# Designing a minibinder for an MmcB-related protein

The target, a DNA repair protein MmcB-related protein: MNASLGPAANRIALDDPLTDGRQSETALKVWRGAARLLRSLDFACLSEVVLASGRRADLLALGPRHELVIVEVKSSVADLRADSKWPDYRLHCDRLYFATHPGVPAEIFPDDAGLILADGFGAEILRDAPEHRLTAATRKALTLRFARHAALRLHDLADPDGRRVVDGL

The starting minibinder: MTEEERNAATLREHEAEVAALRALATPDERRLLERLLRLARRSPSDEDKPGIFGWLDYALAQVRRRAAQ

This is the structural model for those sequences.
Amino acid sequence: MNASLGPAANRIALDDPLTDGRQSETALKVWRGAARLLRSLDFACLSEVVLASGRRADLLALGPRHELVIVEVKSSVADLRADSKWPDYRLHCDRLYFATHPGVPAEIFPDDAGLILADGFGAEILRDAPEHRLTAATRKALTLRFARHAALRLHDLADPDGRRVVDGL
Amino acid sequence: MTEEERNAATLREHEAEVAALRALATPDERRLLERLLRLARRSPSDEDKPGIFGWLDYALAQVRRRAAQ
């Protein structure tokens, strides 16, 4: 039930008027494959999580020993090159991966982040991410943010009108 | 020949090529090649397999280039 990706999970590509529809479908396929891989490794995944910096992580994954992993989906060469601030994500995770699909050339990805190749049904980790351990305080705050995002999204699914009623107050 | 049959033949060719270059490959290169082969074997998408073969071709070319230096 909660493993299903709803319209909110897909908003990244569809909300950008310059993004063509093929890129948004491709980004969803990559996200799905990466999330399935991470779930098979006992991680719980959320899409489109707003971090304390205000940036949005494409995928934030929480492991059984409180590991925090960010996966940034890059569905094209242009997508990667437009994101000059991607190193900032290291402040919000223990490990940072790029995830891409087979149509993107391998050589454009930085060698100091992890790399996942996804085909929309599954994925493989092609390069392990370096570990940049979070402080205990940052880990606690980010885990709380994860839990609140998950709970509010679940509540919105269970009671779609409830958010509208609260906002109208 | 169907796309599925073409992809199966191409996969067998890549498996043979990886086997032939295994002794020249570093441990990191071997892991990458095996992970790419695993993705190609498991993918249910014949549409995506040619791209995965492209990544295999790139990885194999890097082994050859490095070994030739």

The target site combines hydrophobic strand residues (Leu115, Leu117, Leu126), a loop and helix running from Pro102 to Glu107, and the acidic Asp119, Glu124 and Asp128. The binder faces it with its second and third helices and their connecting loop. Residues numbered 100 or higher belong to the target, and lower ones to the binder.

All structures and outcomes here are computed, not measured. Each candidate is built from and compared with the incumbent, the best design so far.

## R42F and Y58D

Q: Would R42F and Y58D strengthen how the binder grips the target?

A: No, the predicted grip is far weaker, with no reliable pose. The binder's loop residue Arg42 forms a salt bridge with target Glu124, which phenylalanine cannot do. In helix 3, Tyr58 rests against Ala106 and Glu107, and aspartate there may repel that glutamate.

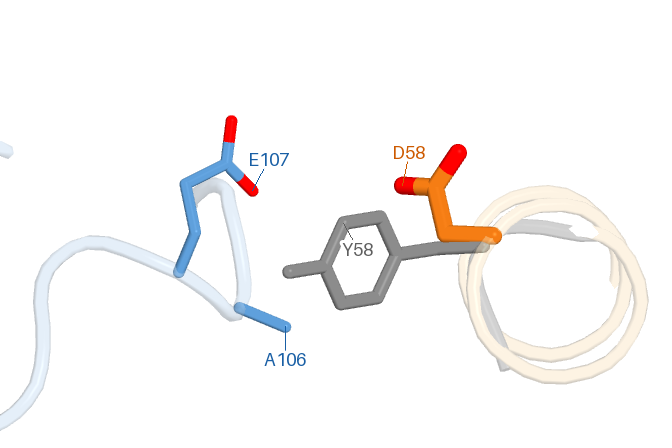
Y58D overlaid on the earlier pose near target Ala106 and Glu107, with the old side chain gray, the new one orange and target residues blue. The close-ups each come from a single predicted structure, whose polar contacts are dashed; only those that persist from model to model count as bonds in the text.

## W55M and Y58R

Q: Is binding gained or reduced with W55M and Y58R?

A: Greatly reduced, in the prediction, and no dependable placement emerges. Trp55 in helix 3 covers target Thr100, Pro102, Ala106, Leu115, Leu117 and Leu126, and hydrogen-bonds to the backbone of Pro102 and Val104. Flexible methionine probably cannot replace that broad ring, though the Tyr58 ring goes too.

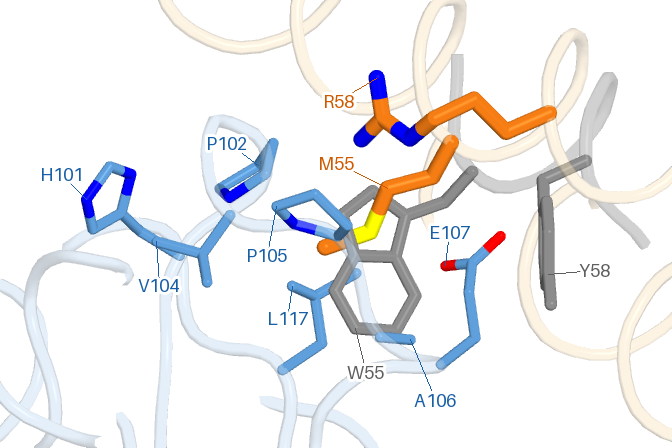
W55M and Y58R near target Pro102, Ala106, Glu107 and Leu117.

## E13Q and L32R

Q: Is complex formation favoured or disfavoured by E13Q and L32R?

A: Strongly favoured, as modelled, and this candidate becomes the incumbent. In helix 2, Arg32 keeps the leucine's contact with target Leu126 and adds a hydrogen bond to its backbone, while binder Ser45 leaves Phe121. Position 13, in helix 1, has no lasting contact before or after. Arg32 is the likelier contributor, since a positive side chain suits this acidic region, but neither change is tried alone.

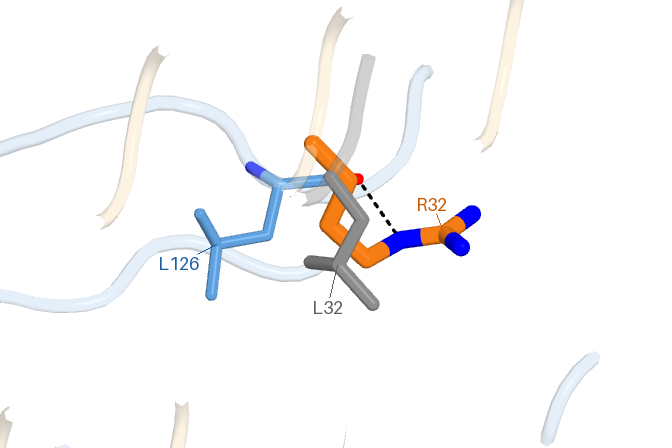
L32R beside target Leu126.

## R42K and I52N

Q: Would R42K and I52N tighten or loosen the grip?

A: Loosen it sharply, by prediction, leaving the pose uncertain. Arg42 now bonds to both target Glu124 and the Ala123 backbone. Lysine keeps the charge but offers fewer hydrogen-bonding options. Polar asparagine may also be a poor substitute for Ile52, which lies against Pro102 from helix 3.

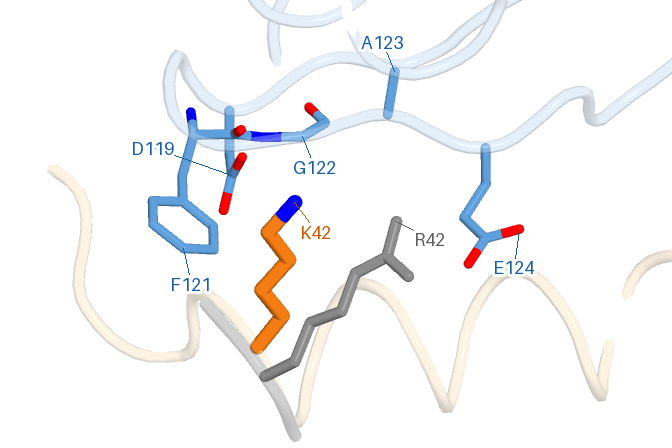
R42K overlaid on the earlier pose near target Asp119, Ala123 and Glu124.

## R42F and I52W

Q: How do R42F and I52W alter the interaction?

A: The predicted interaction is diminished. Trp52 reaches beyond target Pro102 to Leu117 and Asp119, but Phe42 replaces the arginine's bonds with no stable contact. The binder shifts, its helix 2 bonds rearrange, and Arg38 loses its salt bridge to Glu124. The extra packing apparently fails to offset these losses.

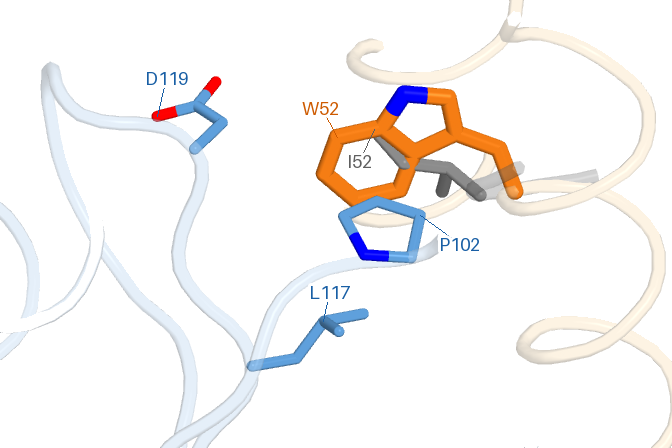
I52W near target Pro102, Leu117 and Asp119.

## L36W and R42Y

Q: After L36W and R42Y, does the binder attach better than before?

A: No, it is expected to attach much less well, and no convincing pose is found. Leu36 in helix 2 meets target Leu126, where tryptophan may be too bulky. Tyr42 also gives up the charge that pairs with Glu124.

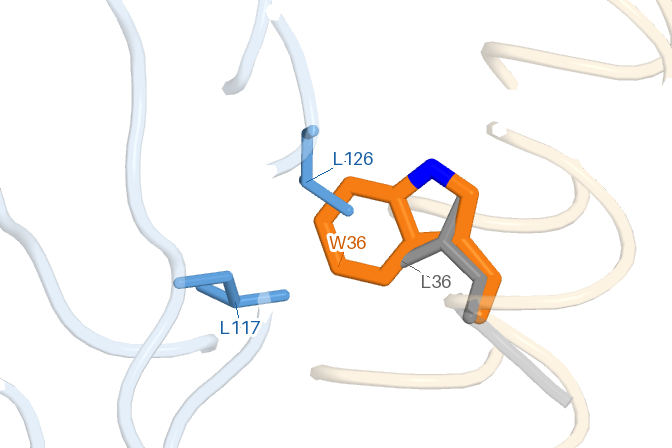
L36W overlaid on the earlier pose near target Leu117 and Leu126.

## R35N and L36Y

Q: Would R35N and L36Y strengthen the grip?

A: No, the modelled grip weakens greatly and the binder's placement becomes unreliable. Arg35 in helix 2 lies along target Glu124 and hydrogen-bonds to the Ile125 backbone. Asparagine may be too short for that role, and Tyr36 may crowd Leu126.

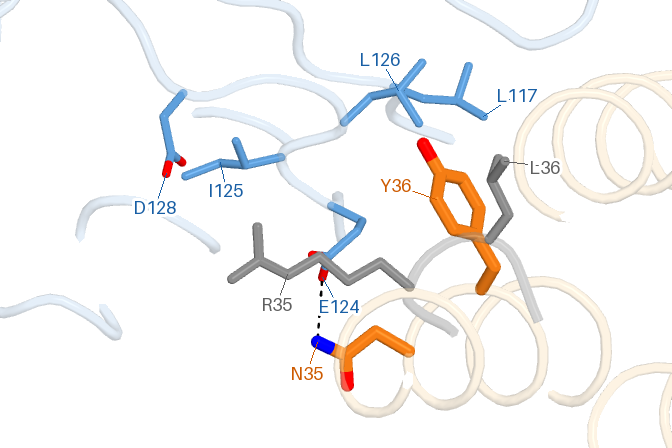
R35N and L36Y near target Glu124, Ile125 and Leu126.

## R35Y and P44N

Q: Is binding gained or reduced with R35Y and P44N?

A: Gained, according to the prediction, and this candidate is the new incumbent, retaining Gln13 and Arg32. Tyr35 trades the bond to target Ile125 for hydrogen bonds to Asp119 and the Leu117 backbone, and packs against Asp119, Ala123 and Glu124. A ring with a polar tip seems well suited here. In the loop, Asn44 gives up proline's contact with Phe121.

The binder also shifts. Arg31 takes over the Glu124 salt bridge from Arg38, Arg32 releases the Leu126 backbone, Leu39 leaves Leu117, and Asp28 approaches the like-charged Asp128. The gain belongs to the two changes together.

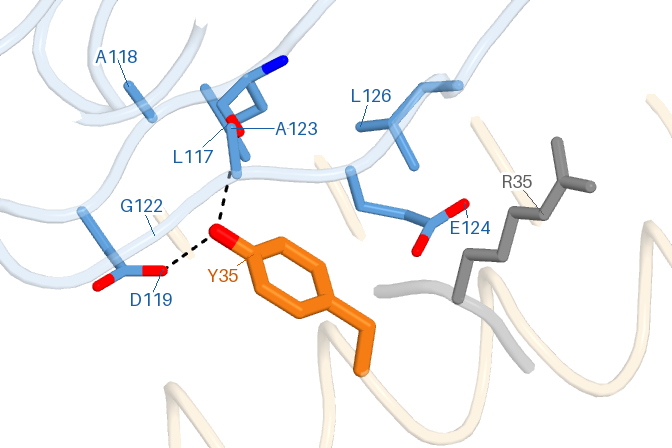
R35Y near target Leu117, Asp119, Ala123 and Glu124.

## R42F and W55G

Q: Is complex formation favoured or disfavoured by R42F and W55G?

A: Heavily disfavoured in the calculation, which yields no trustworthy pose. Phe42 cannot keep the salt bridge that Arg42 now makes with target Asp119. Glycine removes the whole Trp55 side chain from the hydrophobic patch and may destabilize helix 3.

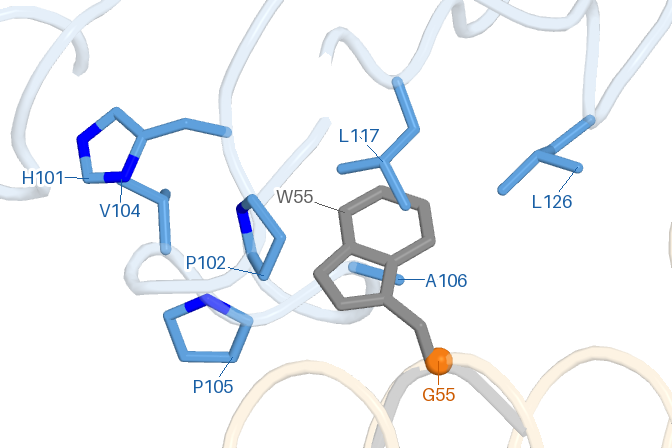
W55G overlaid on the earlier pose near target Pro102, Ala106, Leu117 and Leu126.

## W55Y and Y58F

Q: Would W55Y and Y58F tighten or loosen the grip?

A: Neither, likely: predicted binding is about the same, and the incumbent stays. Tyr55 loses target Thr100 and Leu115 but covers most of the same patch, keeping the hydrogen bond to the Val104 backbone and adding one to that of Ala106. Phe58 still packs against Ala106 and Leu115, without tyrosine's hydrogen bond to Arg127. That bond appears dispensable in this pairing.

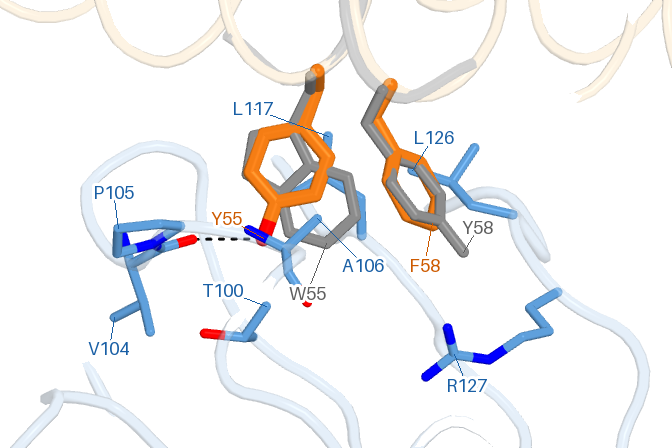
W55Y and Y58F near target Val104, Ala106, Leu117 and Arg127.

## R32F and Y35R

Q: How do R32F and Y35R alter the interaction?

A: The modelled interaction is diminished. Phe32 packs against target Leu115 and Leu126, while Arg35 inherits Arg32's bonds to Asp128 and the Ile125 backbone. The binder shifts, and Arg38 replaces Arg31 at Glu124. Tyrosine's hydrogen bonds to Leu117 and Asp119 disappear, a plausible source of the decline.

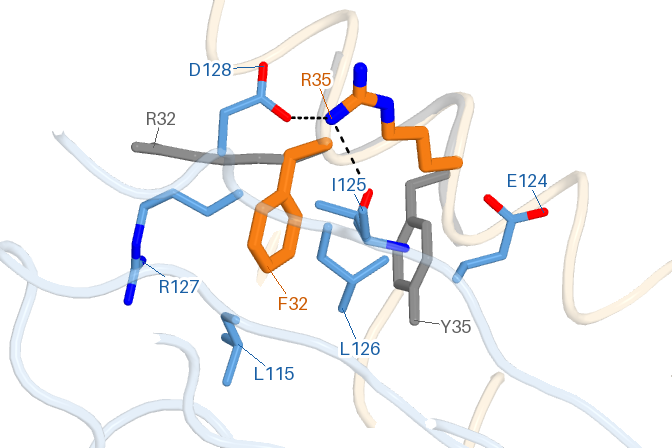
Y35R and R32F near target Leu115, Ile125, Leu126 and Asp128, with the old binder overlaid on the new pose.

## D28W and Y35D

Q: After D28W and Y35D, does the binder attach better?

A: No, predicted attachment is far poorer, without a credible pose. Trp28 removes a negative charge in helix 2 near target Asp128, which might help by itself. However, Asp35 discards the tyrosine ring and puts an acid where it would probably be repelled by Asp119 and Glu124.

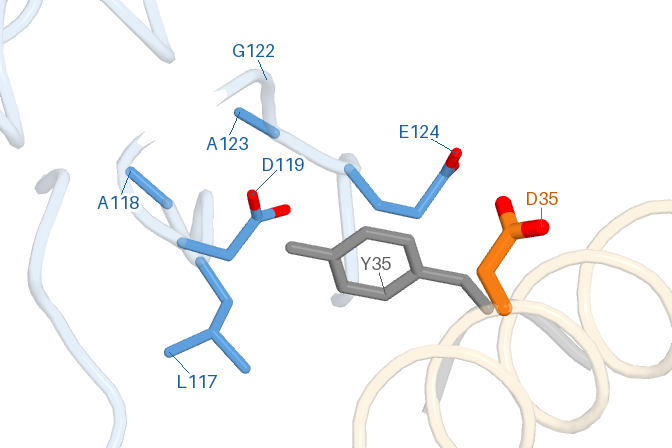
Y35D overlaid on the earlier pose near target Leu117, Asp119 and Glu124.

## Y35R and Y58N

Q: Would Y35R and Y58N strengthen the grip?

A: No, they are predicted to weaken it. Arg35 contacts target Glu124 and the Ile125 backbone instead of bonding to Leu117 and Asp119, and the pose moves, again swapping Arg31 for Arg38 at Glu124. Asn58 only grazes Ala106 and Glu107, losing Leu115 and Arg127. Either missing ring could matter.

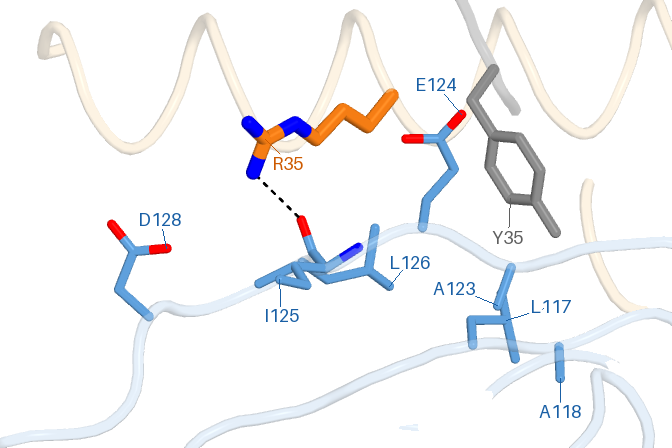
Y35R near target Leu117, Glu124 and Ile125.

## W55L and Y58F

Q: Is binding gained or reduced with W55L and Y58F?

A: Severely reduced, as computed, with no well-defined pose. Phe58 is tolerated alongside Tyr55, so this comparison points to Leu55. Leucine is hydrophobic, but probably too small to span the target's patch, and its side chain cannot hydrogen-bond to the Val104 backbone.

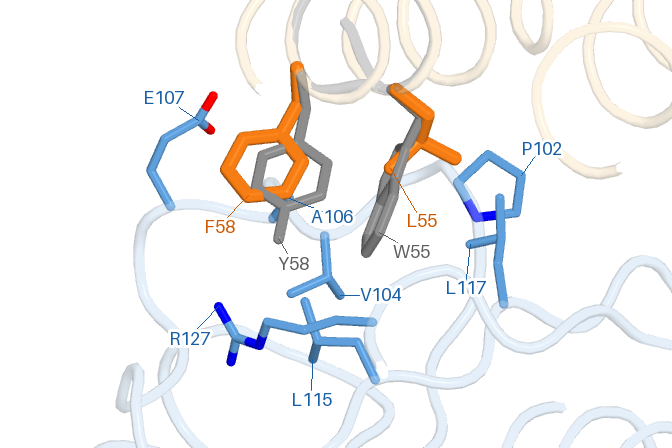
W55L and Y58F overlaid on the earlier pose near target Val104, Ala106, Leu115 and Arg127.

## G51M and W55F

Q: Is complex formation favoured or disfavoured by G51M and W55F?

A: Strongly disfavoured in the model, which cannot place the binder reliably. Gly51 in helix 3 just brushes target Pro102, so methionine may crowd it. Phe55 keeps a ring but lacks the hydrogen-bond donor of tryptophan or tyrosine. The two effects cannot be separated.

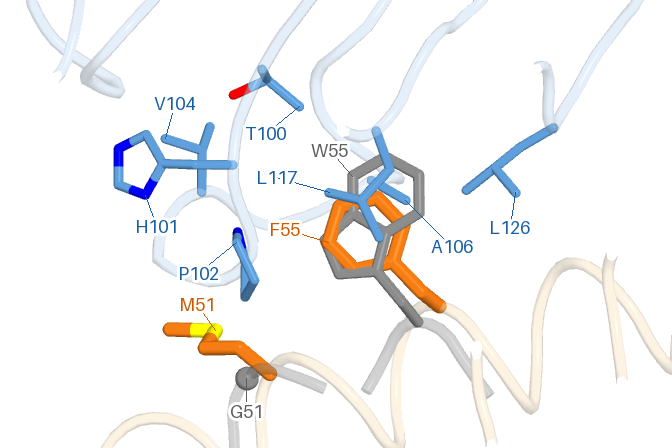
W55F and G51M near target Pro102, Val104 and Leu117.

## Y35H and L36M

Q: Would Y35H and L36M tighten or loosen the grip?

A: Loosen it considerably, the prediction says. His35 packs against and hydrogen-bonds to target Glu124 but loses Leu117, Asp119 and Ala123, perhaps through its shorter reach. Met36 touches Leu117 instead of Leu126, and Arg32 replaces Arg31 in packing against Glu124. These contacts do not fully explain so large a drop.

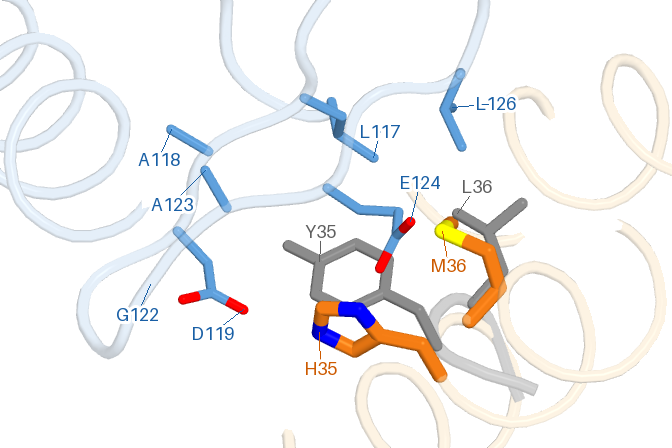
Y35H and L36M near target Leu117, Asp119, Glu124 and Leu126.

## G54P and W55E

Q: How do G54P and W55E alter the interaction?

A: The predicted interaction is greatly diminished, and no secure pose remains. Gly54 has no persistent target contact, but proline there could distort helix 3. Glu55 replaces the large ring with a charge facing target Leu115, Leu117 and Leu126, probably a costly mismatch.

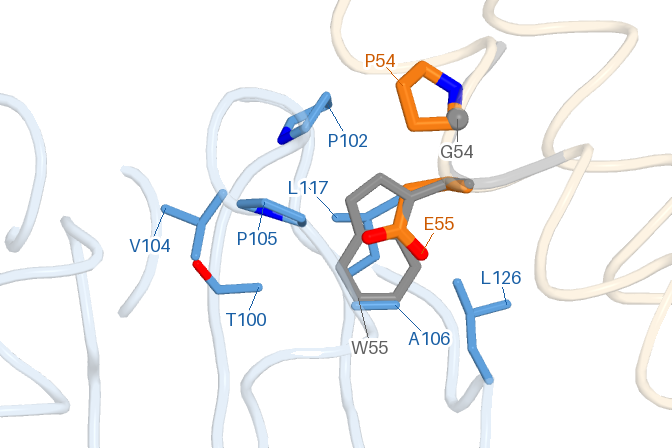
W55E and G54P overlaid on the earlier pose near target Pro102, Val104, Leu117 and Leu126.

## The best design and what the target wants

The best design carries E13Q, L32R, R35Y and P44N. It is predicted to bind far better than the start, with a confidently modelled interface.

Its sequence: MTEEERNAATLRQHEAEVAALRALATPDERRRLEYLLRLARRSNSDEDKPGIFGWLDYALAQVRRRAAQ

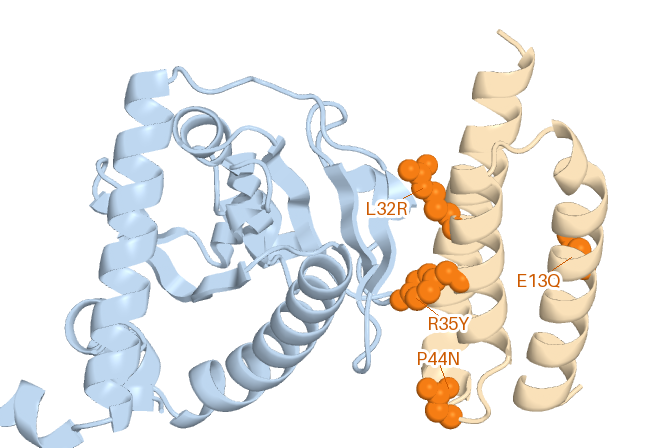
The whole final complex, with the target pale blue, the binder pale orange and side chains that differ from the start as orange spheres.

The predictions favour a large, hydrogen-bonding aromatic at binder position 55, covering the target's Pro102, Ala106, Leu117 and Leu126 and bonding to the Val104 backbone. Tryptophan serves, as does tyrosine paired with Phe58. They also favour an aromatic at 58 against Ala106 and Leu115, and tyrosine at 35 reaching Asp119 and the Leu117 backbone.

Around these rings, the favoured design pairs binder arginines with target acids: Arg31 with Glu124, Arg32 with Asp128 and Arg42 with Asp119. Leu36 and Ile52 supply compact hydrophobic contacts with Leu126 and Pro102.

The predictions argue against non-aromatic residues at 55, acids at 35 or 58, bulky rings at 36, and replacing Arg42 or Tyr35. Because every candidate carries paired changes, most of these single-position preferences remain inferences.